# Side-chain swaps in a nanobody against a UPF0033 domain protein

The target is a UPF0033 domain-containing protein from Streptomycetaceae, and the sequence used may represent a single domain of it.

Target sequence: MTAPNSVTPDLTVDGTGLLCVQLLLRLRAQIADLPAGAVVHIHTTDPAAPLDLPAWCHLTGHEYLGPVPSPAPDREVYALRLTSAPVRTRPGRPWHPDPTPTPTPAPTTTPPTPTPTEDAN

Starting nanobody: EVQLVESGGGLVQPGGSLTLSCAASGFTISPYFMAWYRQAPGKKRELVAGINDGGTAAYMDSVKGRFTISRDNAKNSVYLQMNSLRAEDTAVYYCATLVYYGGDGYEVWGQGTLVTVSS

Here is the predicted structure of the unmutated complex.
């Protein structure tokens, strides 16, 4: 049981100054050789990180652990724990699962192609 | 247009209950992680509860046992049942997700609904 987060992580990823895709690409590259169960701290300045990181953990199977104390006021720090069989993402596409043994991507693609919900009987 | 719209906020007494709703339009929620966040005055936005596409939920410690997130994919909606409300639960509550398209993620946030817990 992790009573305290006095935690020295197994890896710290410096993503300060990176936008979400670049942050995730750096994160993915730096965790590639870490074992399951490793704790990773991600330093970030992206205000979307508290959505992007839990969503990416959901996509990949990693465990989002939440915010941890930041050593500086100009950044936030988030933690995750690596899973044993993560869903891989395609090169350069951190939001796009590589198609094996992933949840079926049932993309309801919306941003450029509207998909009206017609339900009248 | 991809949208999330929250509703159900309001003024409630301590110990009371409130149900927040989040209706999605322009996309189907079924494959996505859906979450509720909140932001109290002067504080950073924080994840309150999340629910994955299989219906497994996770909660921040301070709301465990009091709040319940659920999803109804047929209604394209997500809910937050809030029980045993406390003054520190006063915040604007946001529904949010990230939609994947063409290898990119698009953050989708609602406009928020205000919950005030006050006697």

The site centres on a helical stretch of the target that presents Pro50, Leu51, Asp52, Pro54, Ala55, His58 and Leu59, a largely nonpolar surface with one acid in it. Loops contribute Ala48, Arg93, Trp95 and His96, and strands add Tyr64 and Glu76.

Each round made two swaps in the nanobody, always on the best design so far. All structures and changes in binding were computed, not measured.

## Round 1: A96Y/G103F

In the binder's CDR3, Ala96 rested against target Leu51, while Gly103 grazed target Arg93, Trp95 and His96. For A96Y/G103F, binding was expected to fall steeply. The variant had no reliable pose, so I can only suspect that two rings were too bulky for places held by such small residues.

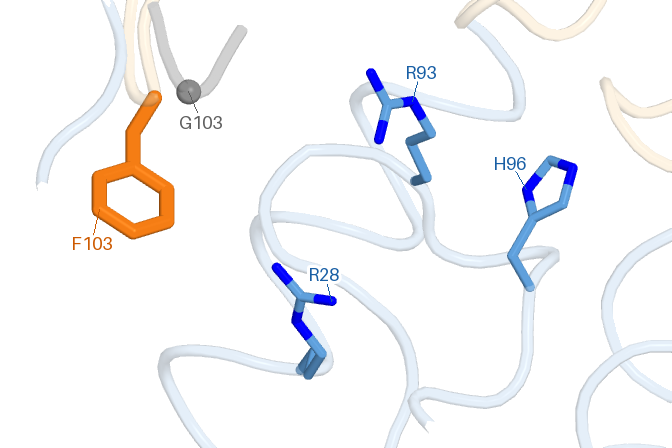
G103F near target Arg28, Arg93 and His96, with the old residue in gray, the new in orange and the target's in blue. These views use one predicted model apiece and draw its polar contacts as dashes; the text counts only contacts that most of the models share.

## Round 2: Y32E/Y101A

Tyr32 in CDR1 brushed target His58, and Tyr101 in CDR3 lay against target Pro112. Y32E/Y101A gave a much looser predicted binder than the start. Its placement was uncertain, and the effect of adding an acid cannot be separated from that of removing the rings.

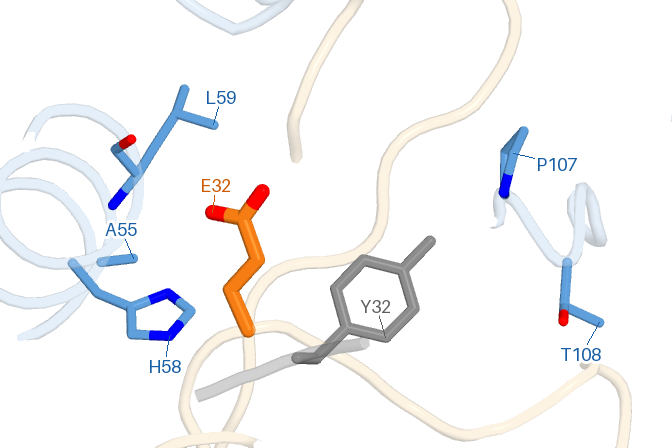
Y32E, overlaid on the earlier pose, with target Ala55, His58 and Leu59.

## Round 3: F27Y/Y101M

Phe27 in CDR1 had no lasting contact with the target and gained a hydroxyl, while binder Tyr101, beside target Pro112, became a flexible methionine. Computed binding after F27Y/Y101M was worse than that of the start. No dependable pose emerged to explain why.

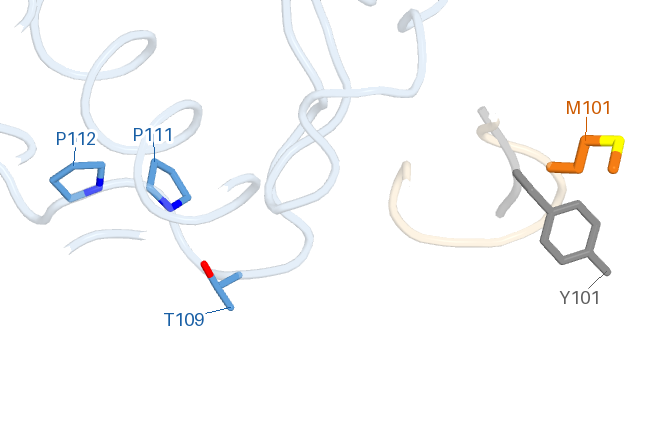
Y101M with target Thr109, Pro111 and Pro112.

## Round 4: Y101T/Y106L

Binder Tyr101 again gave up the ring that met target Pro112, this time along with Tyr106, a CDR3 residue without a steady partner. With Y101T/Y106L in place, the modelled binder fell far short of the start. It could not be placed with confidence, and either swap may have been responsible.

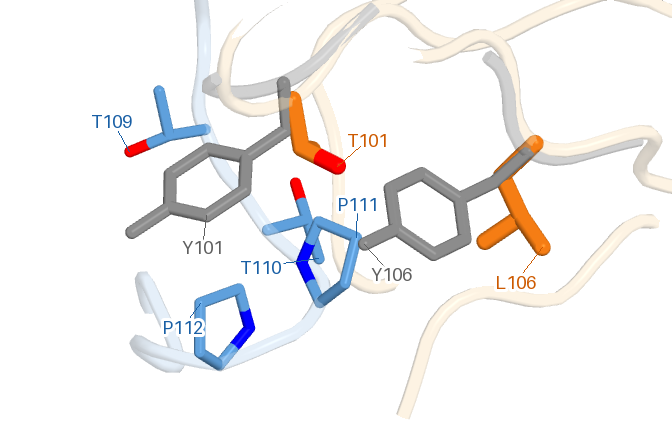
Y101T/Y106L, overlaid on the earlier pose, with target Thr109 through Pro112.

## Round 5: Y32S/E107I

Binder Tyr32 only skimmed target His58, whereas Glu107 in CDR3 leaned on target Leu51, close to the like charge of target Asp52. The prediction for Y32S/E107I came down to much weaker binding, with no settled pose. Removing an apparent charge repulsion was evidently not enough, at least in this pairing.

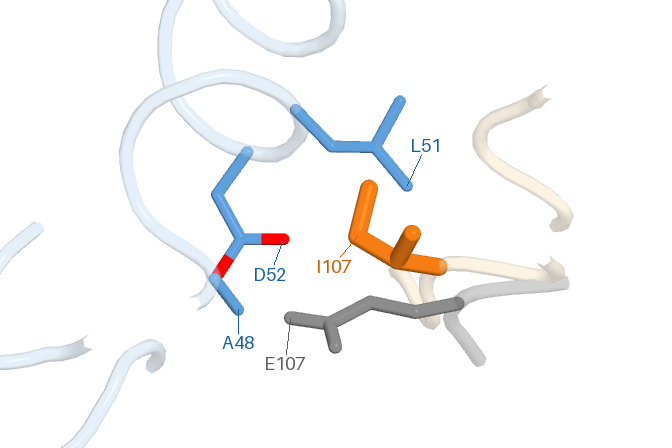
E107I, overlaid on the earlier pose, with target Ala48, Leu51 and Asp52.

## Round 6: G103Y/E107D

Binder Gly103, at the edge of the target's Arg93 loop, took a ring, and binder Glu107, against target Leu51, was shortened but kept its charge. For G103Y/E107D, the model expected a large drop in binding. The pose was unresolved, though the CDR3 may need glycine's backbone freedom, glutamate's reach, or both.

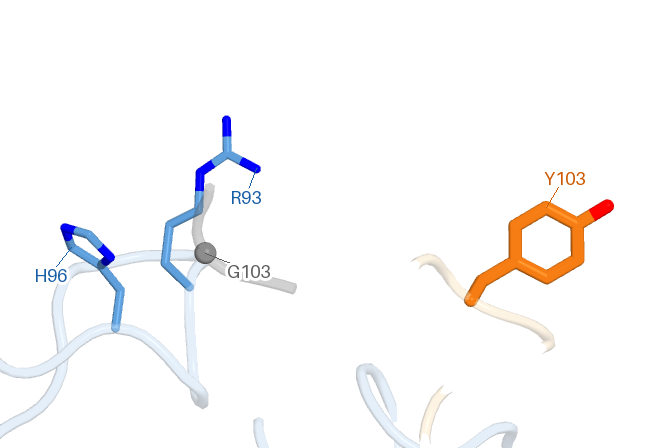
G103Y, overlaid on the earlier pose, with target Arg93 and His96.

## Round 7: G102W/V108F

In CDR3, Gly102 made a backbone hydrogen bond to target Arg93, and Val108 made no consistent contact. G102W/V108F yielded a looser predicted binder than the start. Without a trustworthy pose, it is only a guess that the added bulk reshaped the loop.

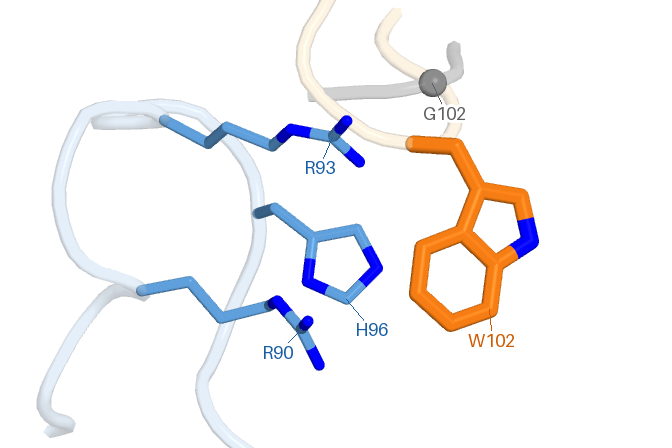
G102W with target Arg90, Arg93 and His96.

## Round 8: Y100F/G103Y

Tyr100 in CDR3 nestled against target Leu59 and Trp95, and binder Gly103 lightly touched the loop carrying that tryptophan. Modelled binding after Y100F/G103Y was far worse, so the start remained the best design so far. The geometry was again uncertain. Every pair with a ring at position 103 had fared badly, but the missing hydroxyl could also have mattered here.

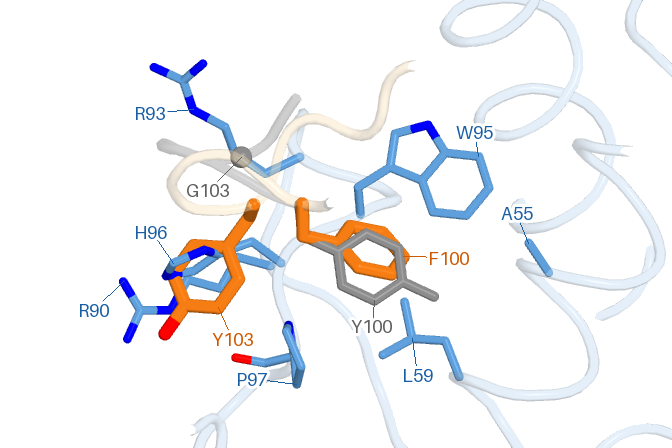
Y100F/G103Y, overlaid on the earlier pose, with target Leu59, Arg93, Trp95 and His96.

## Round 9: V99I/Y101R

Val99 in CDR3 had no steady partner on the target, and binder Tyr101 lay on target Pro112. With V99I/Y101R in place, the binder was predicted to outbind the start by a wide margin, and both swaps were carried forward.

The pose shifted, yet neither Ile99 nor Arg101 held a lasting contact, so the contacts do not explain the gain. Arginine might suit the target's acidic C-terminal tail, a long-range attraction that alanine, methionine and threonine could not offer. Equally, isoleucine might brace the CDR3, and neither swap was tried alone.

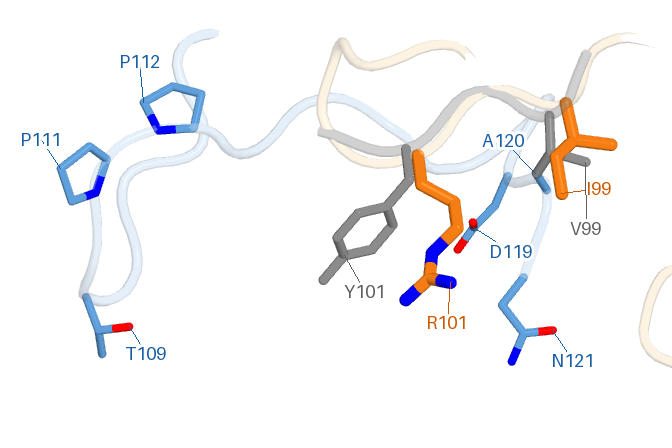
V99I/Y101R with target Pro111, Pro112, Asp119 and Asn121.

## Round 10: F33V/T97Y

Phe33 in CDR1 covered target Pro54 and His58, a helical turn apart, while Thr97 in CDR3 just reached target Leu51. The computed verdict on F33V/T97Y was much poorer binding than that of the round 9 design. No firm pose was obtained. Valine may be too short to span that turn, and the tyrosine may have crowded its neighbours.

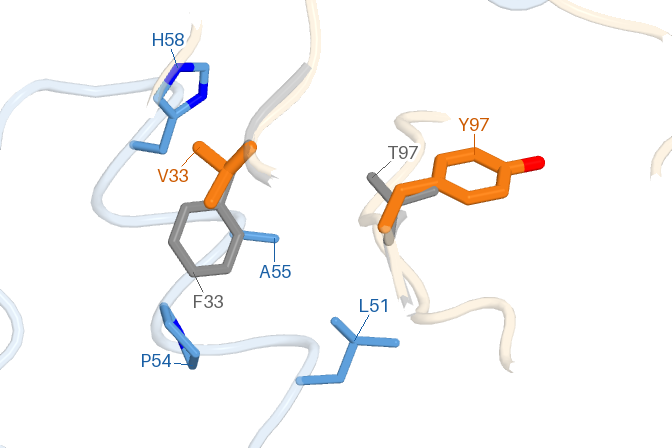
F33V/T97Y, overlaid on the earlier pose, with target Leu51, Pro54 and His58.

## Round 11: Y32M/F33S

Both CDR1 rings changed together: Tyr32, marginal to target His58, and Phe33, seated on target Pro54 and His58. For Y32M/F33S, binding was expected to fall sharply. The complex was poorly defined, but a small polar serine would plausibly leave that part of the helix uncovered.

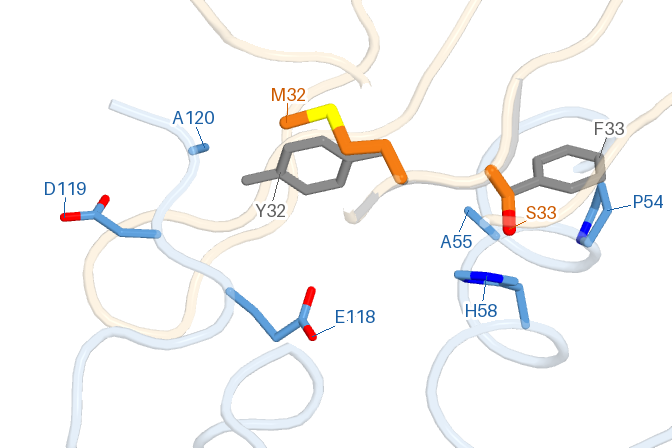
Y32M/F33S, overlaid on the earlier pose, with target Pro54, Ala55 and His58.

## Round 12: L98F/E107N

Leu98 in CDR3 fitted among target Asp52, Ala55 and Trp95, and binder Glu107 sat by target Leu51 and Asp52. L98F/E107N made a far looser predicted binder than the best design so far, with no convincing placement. Phenylalanine may be too large for the leucine's niche, although the neutral amide at 107 could share the blame.

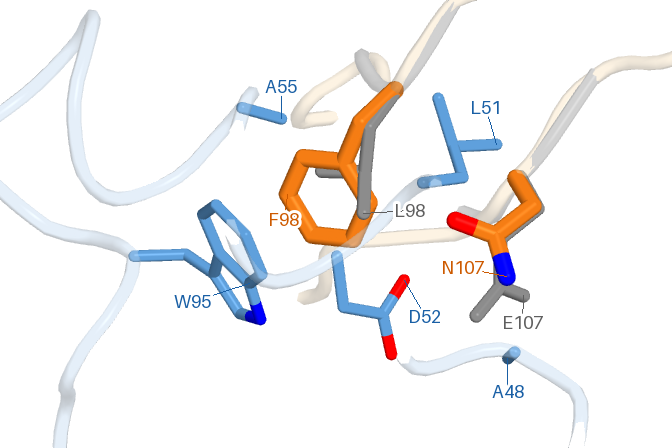
L98F/E107N, overlaid on the earlier pose, with target Leu51, Asp52, Ala55 and Trp95.

## Round 13: D104S/G105D

Asp104 and Gly105 in CDR3 each glanced off target Trp95, and the swaps moved the acid one place along. Predicted binding after D104S/G105D was far below that of the best design so far. There was no reliable pose, but with such light original contacts I suspect a disturbed loop conformation.

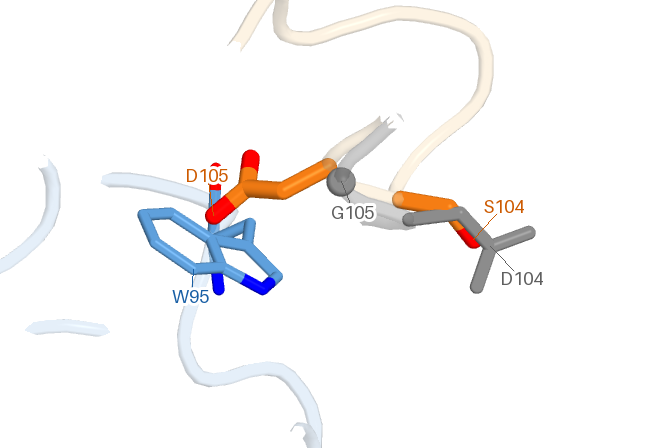
D104S/G105D, overlaid on the earlier pose, with target Trp95.

## Round 14: L98I/I99Y

Binder Leu98 met target Asp52, Ala55 and Trp95, while its neighbour Ile99 had no regular contact. With L98I/I99Y in place, the modelled binder badly underperformed the best design so far.

Ile98 kept those partners and added target Leu51, and Tyr99 found no steady partner, so the contacts do not account for the loss. Branching nearer the backbone at 98, or a ring at 99, may have strained the loop.

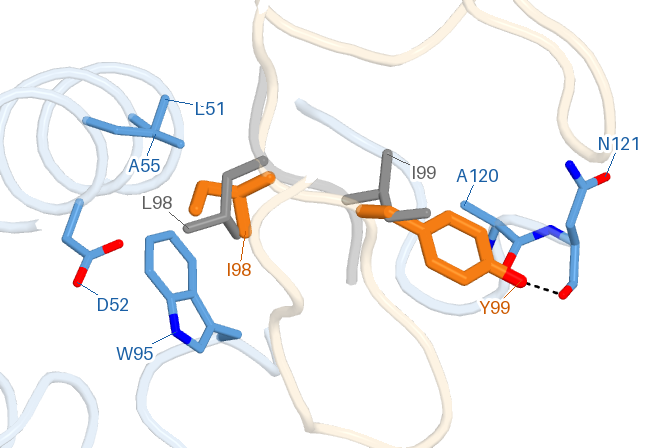
L98I/I99Y with target Leu51, Asp52, Ala55 and Trp95.

## Round 15: F33W/T56S

Binder Phe33 lay over target Pro54 and His58, and Thr56 in CDR2 made no persistent contact. For F33W/T56S, the upshot was better predicted binding, and this became the best design so far.

Trp33 retained both partners and also reached target Ala55, while Ser56 remained uninvolved. The broader indole probably covers the helix more fully, which fits the losses with valine and serine, though a contribution from T56S cannot be excluded.

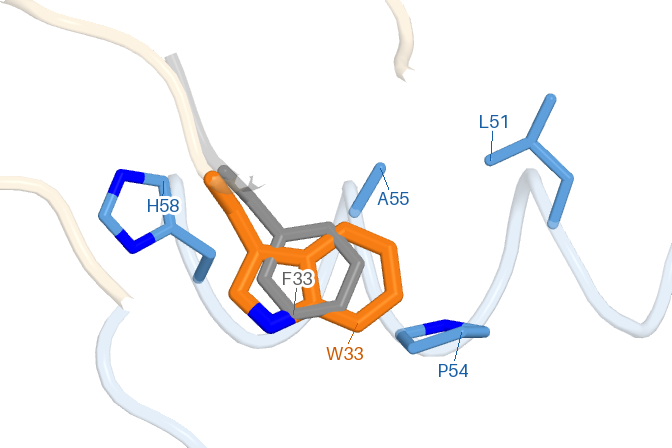
F33W with target Leu51, Pro54, Ala55 and His58.

## Round 16: W33T/E107H

Binder Trp33 spanned target Pro54, Ala55 and His58, and binder Glu107 pressed against target Leu51 and Asp52. For W33T/E107H, the model expected binding to fall far below that of the round 15 design.

Thr33 kept only target Pro54. His107 hydrogen-bonded to target Asp52 and met Cys20 and Ala48, but the pose shifted and framework Leu47 came away from target Tyr64. The new hydrogen bond apparently could not repay the lost packing.

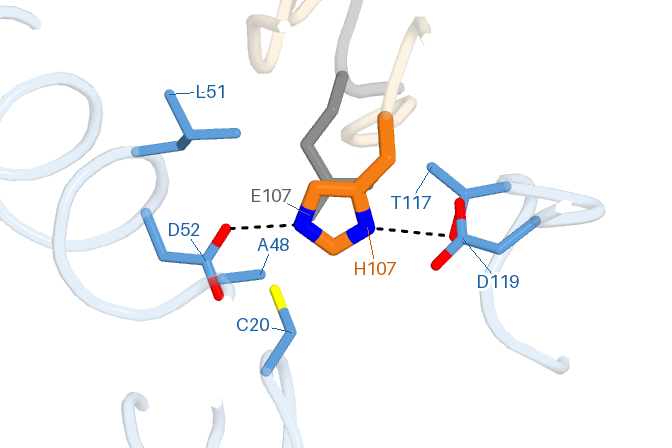
E107H with target Cys20, Ala48, Leu51 and Asp52.

## Round 17: Y100F/G105A

Binder Tyr100 rested on target Leu59 and Trp95, and binder Gly105 grazed the same tryptophan. Y100F/G105A produced a much looser computed binder and was not kept. No pose was secure enough to interpret. Each position had now featured in two large losses, suggesting that the hydroxyl, the glycine's flexibility, or both mattered.

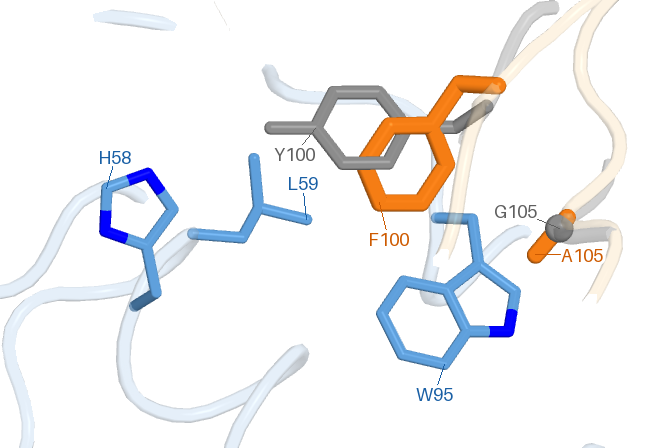
Y100F/G105A, overlaid on the earlier pose, with target His58, Leu59 and Trp95.

## The design carrying F33W/T56S/V99I/Y101R

The round 15 design was the best overall, with a confidently modelled interface and far better predicted binding than the start.

Final nanobody: EVQLVESGGGLVQPGGSLTLSCAASGFTISPYWMAWYRQAPGKKRELVAGINDGGSAAYMDSVKGRFTISRDNAKNSVYLQMNSLRAEDTAVYYCATLIYRGGDGYEVWGQGTLVTVSS

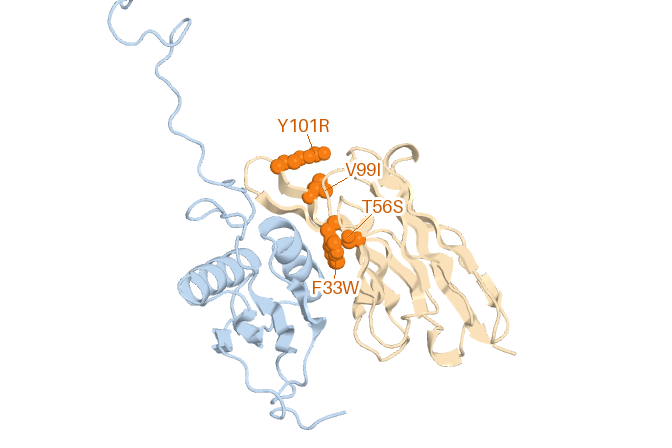
The whole final complex, with the target pale blue, the binder pale orange and the side chains of F33W/T56S/V99I/Y101R as orange spheres.

## What this target wants from a binder

The predictions favor broad nonpolar coverage of the target's helix. That means a large aromatic at binder position 33 over target Pro54, Ala55 and His58, leucine at 98 against target Asp52, Ala55 and Trp95, and tyrosine at 100 against target Leu59 and Trp95. They also favor binder Ile99 and Arg101 as a pair, although neither made a steady contact.

In the final model, binder Tyr37, Ala96, Glu107 and Trp109 surrounded target Leu51, and Tyr37 hydrogen-bonded to the backbone of target Pro50. Binder Lys44 formed a salt bridge with target Glu76, binder Leu47 met target Tyr64, and binder Asp53 met target His58. The framework residues and Asp53 were never varied, so their preferences remain untested.

The predictions disfavor small residues at binder position 33, added rings at 96 through 98, and replacement of the CDR3 glycines. They also favor leaving Glu107 alone despite the nearby target acid, since pairs containing isoleucine, aspartate, asparagine or histidine there all lost heavily. Because every swap came with a partner, these are patterns across variants and do not establish the effect of any single residue.